Scientist: A target phenylalanine, with the start of the binder's first helix gathered around it, is the landmark of this site on a phage tail tube assembly chaperone from Lactobacillaceae.

The target sequence is: MADIKYKIDGVMTKLATFKQSFRNQKKAFAYQASIADLESTMDELSDKEQILMYSSVGDKQIDFLADILKLDDDQKDKLEDLSFEEISEHVNYIVERIMGKTDKEIKEDAEKAEQEESGLTEQ

The starting minibinder, 73 residues in three helices, is: SMLEEMAEVAVRQAEFIERFLERARSGSERARRFARALLRDALRLASIAERYMDEEQRRRFREALRRVRRYLR

Structure prediction before any mutation:
Amino acid sequence: MADIKYKIDGVMTKLATFKQSFRNQKKAFAYQASIADLESTMDELSDKEQILMYSSVGDKQIDFLADILKLDDDQKDKLEDLSFEEISEHVNYIVERIMGKTDKEIKEDAEKAEQEESGLTEQ
Amino acid sequence: SMLEEMAEVAVRQAEFIERFLERARSGSERARRFARALLRDALRLASIAERYMDEEQRRRFREALRRVRRYLR
Repeated sequence: MADIKYKIDGVMTKLATFKQSFRNQKKAFAYQASIADLESTMDELSDKEQILMYSSVGDKQIDFLADILKLDDDQKDKLEDLSFEEISEHVNYIVERIMGKTDKEIKEDAEKAEQEESGLTEQ
Repeated sequence: SMLEEMAEVAVRQAEFIERFLERARSGSERARRFARALLRDALRLASIAERYMDEEQRRRFREALRRVRRYLR
């Protein structure tokens, strides 16, 4: 399936459409790599630096969503009213669909990830 | 390939969360919530890239997760 439809409640009034395209896969990878690259910038995490880290990750997530869903500036502002957890869940869903997972696979993998979070032993 | 690179990215994401918790103030509720949300993200990314992880990457990933869980207990 080439087209995926998605709407973020409270941010959008109409469904956005995006593709499982190589272009979008490169964007999803670039986003994921940018999060991983933050590790190399970590020296000290004062309260101020923690807040800046929260903002940095949130800004990357919002930029990714806006790029894939073609959000305008008003819609980006509405995204900032959502919790970090809500934004992260939208990002995760979109990344997984871009990479080819179906809704069924996403549900199954979410259940597996929850088990691993709870402390499943190493093989 | 992109999938092989995703395997390394998944490992580094787990290591980012570990490093963040190590450097953040102990007991911070905000830091823990941030880390838990990113942990879910890292686990989902790993499910995509798991079959492309080599032995060293798998060891690094599992060790990072173990330390993150200890911080988040």

How is each swap judged?

Colleague: Each mutant is compared with the parent sequence, the best design so far. All structures and changes in binding come from computer predictions, with nothing measured at the bench.

Scientist: What does F16Q do in the binder's first helix?

Colleague: This mutant is expected to be a weaker binder. The phenylalanine lies against the target's I35, L38, E39, M42 and M53, a mostly oily patch that probably suits a polar amide poorly. The mutant cannot be placed reliably, so its contacts are unknown.

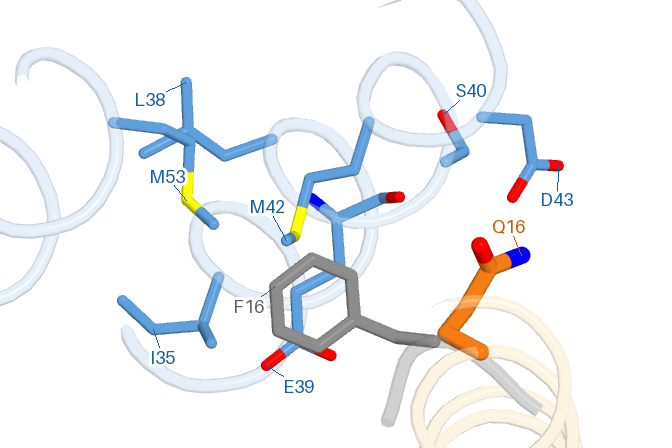
F16Q near target I35, L38, M42 and M53, with the old side chain gray, the new one orange and target residues blue. Here and below, any dashes link polar atoms that lie close in one sampled model; a bond that most other predictions lack is treated as absent in the text.

Scientist: And M6Y, earlier in that helix?

Colleague: Predicted binding is about the same. Tyrosine keeps methionine's contacts with target F29 and M99 and adds Q32, to no evident benefit. Methionine stays.

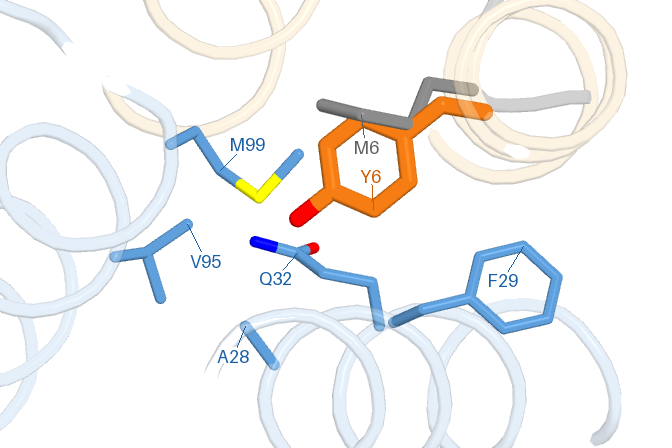
M6Y beside target F29, Q32 and M99.

Scientist: What about A31Y, in the second helix?

Colleague: A weaker binder is expected. The alanine's backbone hydrogen-bonds to target Y54. A large ring may not fit there, though the mutant has no dependable bound structure to confirm that.

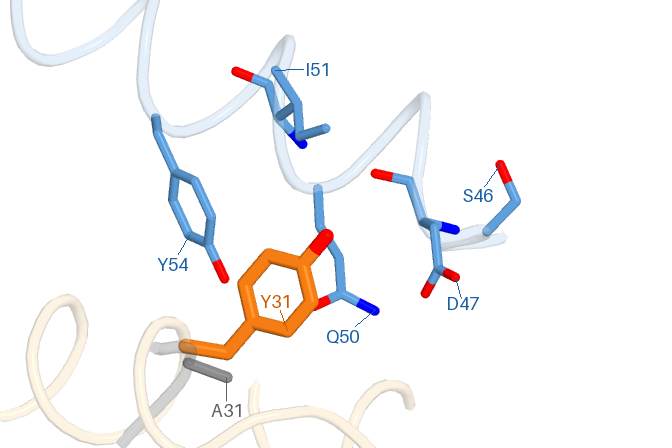
A31Y laid onto the parent's pose, near target Q50, I51 and Y54.

Scientist: How does R23I fare, at the end of the first helix?

Colleague: It is expected to bind more weakly. Arginine rests on target L45, and isoleucine touches both L45 and M42. However, binder R19 loses its salt bridge to target E39, and binder M2 leaves target K26, which may outweigh the added packing.

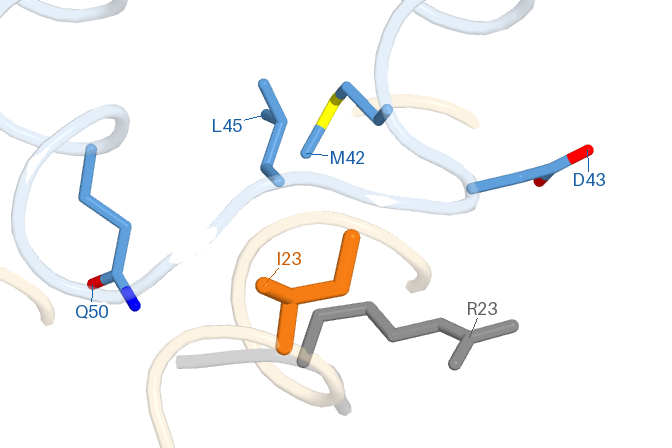
R23I with target M42 and L45.

Scientist: What if E15R reverses a charge in the first helix?

Colleague: That mutant is expected to be a far stronger binder, and it becomes the parent sequence. Glutamate only grazes target E39, whereas arginine lies against it and forms a salt bridge, plausibly turning repulsion into attraction. Binder R19 also gains a hydrogen bond to the target's E39 backbone and a salt bridge to D43, although binder F20 and R23 lose their packing against target L45.

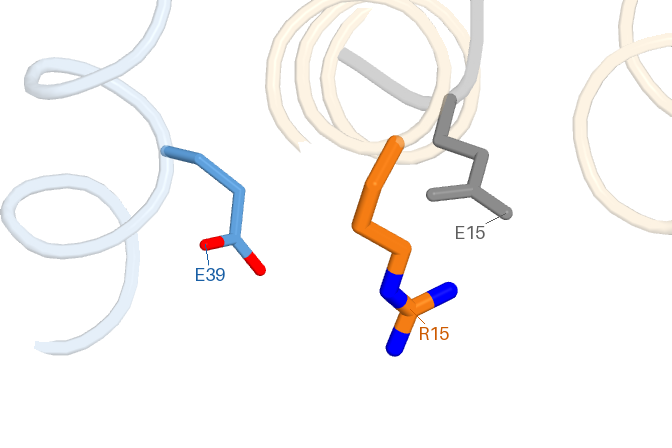
E15R next to target E39.

Scientist: Back in the second helix, what comes of A31E?

Colleague: The prediction is a much weaker binder. Alanine and glutamate both just brush target Y54 here, so the contacts don't explain the drop.

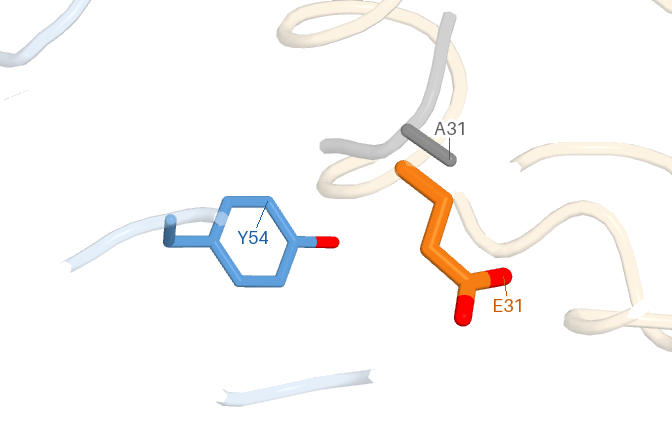
A31E beside target Y54.

Scientist: Suppose the new arginine becomes aromatic, with R15F?

Colleague: Binding is expected to weaken. Phenylalanine still leans on target E39 but cannot form the salt bridge, suggesting that the positive charge matters. Binder R23 also loses a hydrogen bond to the backbone of target S46.

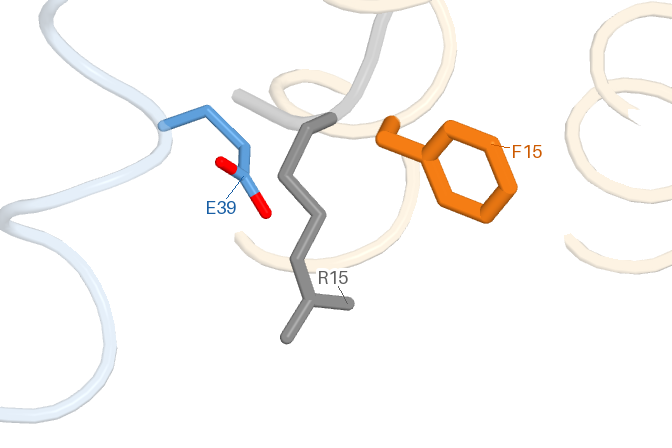
R15F with target E39.

Scientist: What happens with D41Q, midway along the second helix?

Colleague: This one is expected to be a stronger binder, so the swap joins E15R in the parent sequence. Aspartate hardly reaches target Y31, Q32 and N92. Glutamine hydrogen-bonds to Y31 and N92 and sits against the latter, probably because it is longer and can donate hydrogen bonds as well as accept them.

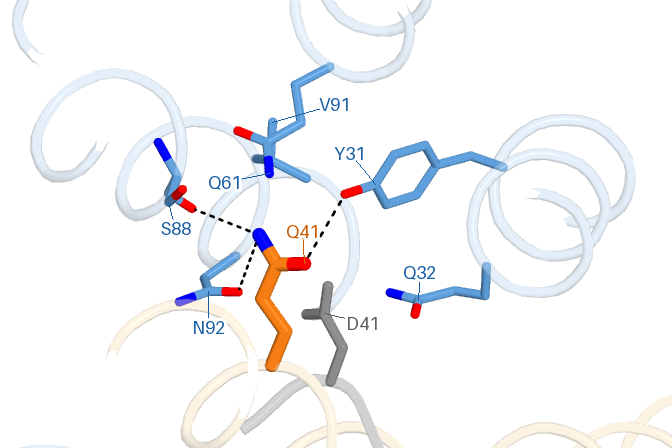
D41Q among target Y31, Q32 and N92.

Scientist: And V9E, in the first helix?

Colleague: No real change in binding is predicted, so valine stays. Glutamate keeps the contacts with target F29 and A33 but drops Q32. Gains and losses elsewhere may cancel: binder F20 picks up target M42 and L45, while binder R19 loses its salt bridge to target D43.

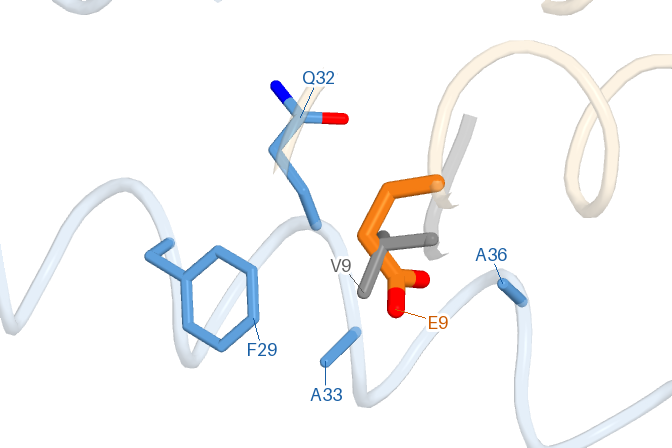
V9E near target F29, Q32 and A33.

Scientist: I48V trims a side chain late in the second helix. What follows?

Colleague: A weaker binder is predicted. Isoleucine rests against target M99, while valine, one carbon smaller, only skims M99 and K101. The extra reach seems useful.

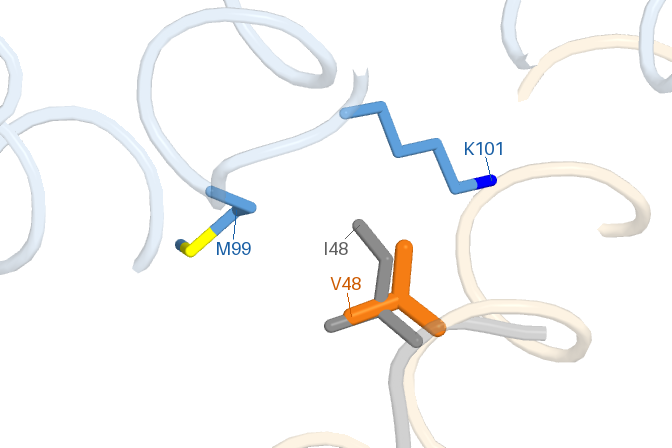
I48V beside target M99 and K101.

Scientist: What does the charge reversal R23E do?

Colleague: The mutant is expected to bind about as well as the parent sequence, which keeps its arginine. That arginine forms a salt bridge with target D47 and hydrogen-bonds to the backbone at M42, L45 and S46. Glutamate instead lies along target M42 through L45 and bonds to the E44 backbone. Given the isoleucine result in an earlier parent, polarity may matter more here than the sign of the charge.

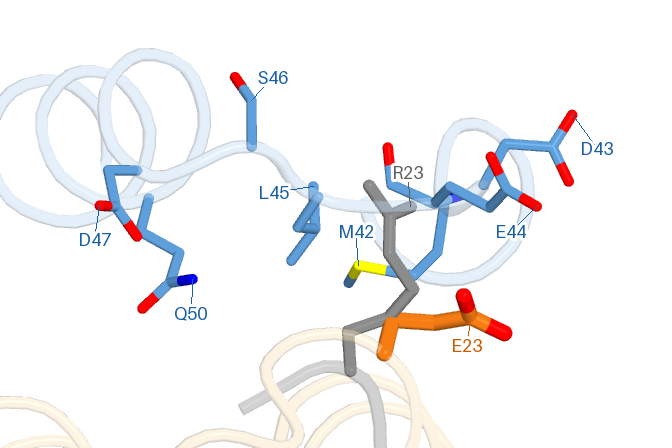
R23E along target M42, E44, L45 and D47.

Scientist: How about R33F, in the second helix?

Colleague: It is expected to be a weaker binder. Both side chains touch target E85, but only arginine pairs with its charge. Binder R23 also loses its salt bridge to target D47, so either loss could contribute.

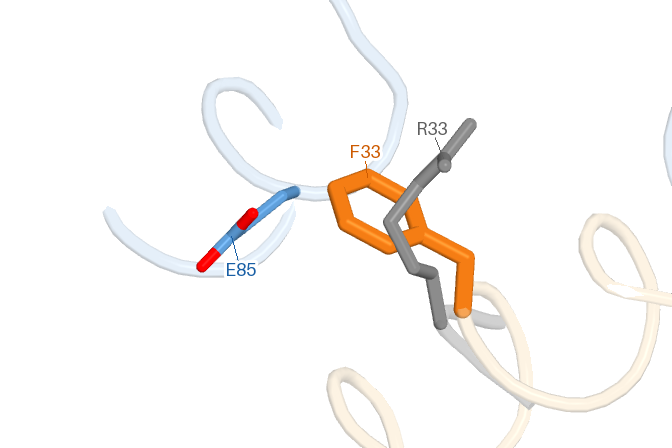
R33F next to target E85.

Scientist: And F20T, in the first helix?

Colleague: Far weaker binding is expected. The ring spans target Q50, M53 and Y54. Threonine keeps the backbone hydrogen bond to Q50 but packs only against Y54, and is probably too small to cover that surface.

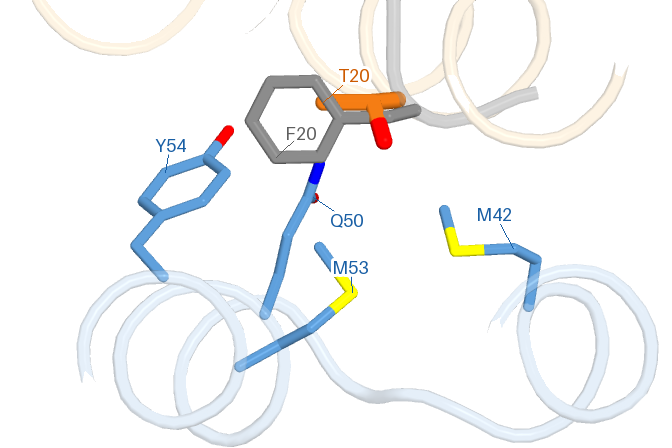
F20T among target Q50, M53 and Y54.

Scientist: What does leucine do in A31L?

Colleague: It gives what is expected to be a much weaker binder. Alanine's backbone hydrogen bond to target Y54 disappears, leucine finds no lasting contact, and binder F20 also comes away from Y54. Aromatic, acidic and aliphatic replacements all fare worse, which suggests that size is the problem.

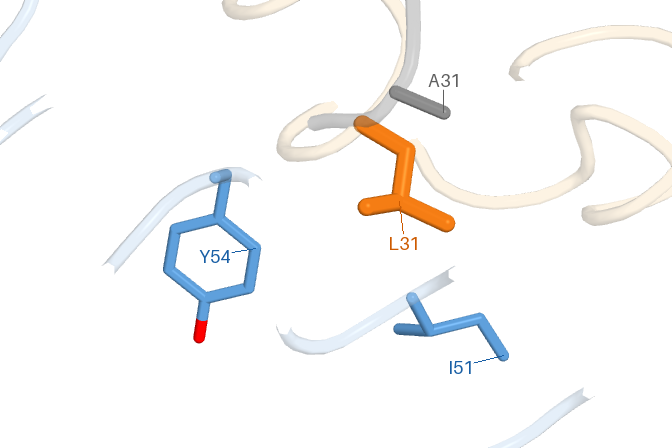
A31L near target I51 and Y54.

Scientist: What about Q41F, at the newly placed glutamine?

Colleague: This mutant is predicted to be a far weaker binder. Phenylalanine contacts target Q32, N92 and V95 but gives up the hydrogen bonds to Y31 and N92. Packing apparently cannot replace them in this polar spot.

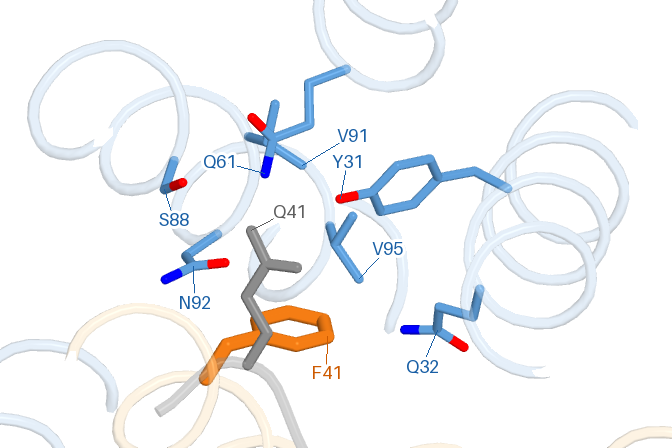
Q41F among target Y31, Q32, N92 and V95.

Scientist: And E5M, near the start of the first helix?

Colleague: Expected binding is essentially unchanged. Either side chain lies on target F29, so a more hydrophobic one seems to add nothing. Glutamate stays.

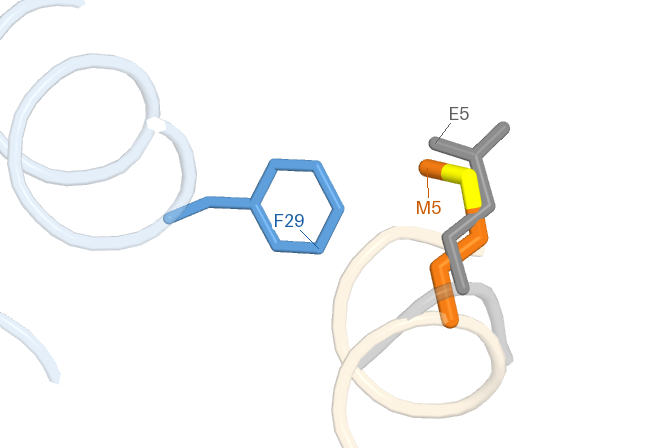
E5M beside target F29.

Scientist: What comes of F16L, further along that helix?

Colleague: A stronger binder is expected, and the swap is kept. Leucine holds on to target I35, L38, E39 and M42 but no longer reaches M53. Meanwhile, binder Q41 shifts a hydrogen bond and its packing from target N92 to Q32. Unlike glutamine at position 16, leucine preserves the oily character, and its smaller size may let the helices settle better, though the contacts don't establish that.

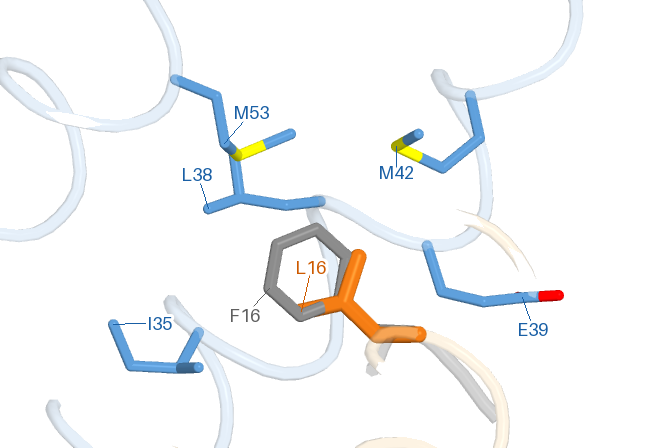
F16L with target I35, L38, E39, M42 and M53.

Scientist: Which design is best overall?

Colleague: The one carrying E15R, F16L and D41Q. It is expected to be a far stronger binder than the starting design, and its interface is predicted with confidence.

Its sequence is: SMLEEMAEVAVRQARLIERFLERARSGSERARRFARALLRQALRLASIAERYMDEEQRRRFREALRRVRRYLR

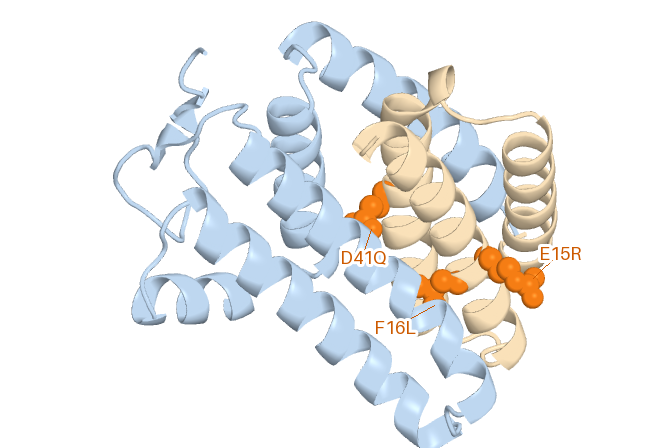
The final complex, with the target pale blue, the binder pale orange and the side chains from E15R, F16L and D41Q as orange spheres.

Scientist: So what does this target want from a binder?

Colleague: The predictions favor a hydrophobic center bordered by positive charges. Binder L16 and F20 cover the target's patch of I35, L38, M42, M53 and Y54, with leucine preferred at 16 and the large ring at 20. Binder F34 shares that surface, though no swap tests it. At the other end, binder M2, E5, M6 and V9 surround target F29, with some freedom at 5, 6 and 9, while binder I48 supplies the reach to target M99.

Among the polar contacts, the predictions favor arginine at binder positions 15 and 33, facing target E39 and E85, a polar side chain at 23, and glutamine at 41 to hydrogen-bond with target Y31 and Q32. Binder position 31 does best as a small alanine beside target Y54. They argue against enlarging that alanine, putting polar side chains at 16 or 20, shortening 48, or trading those salt bridges and hydrogen bonds for hydrophobic bulk.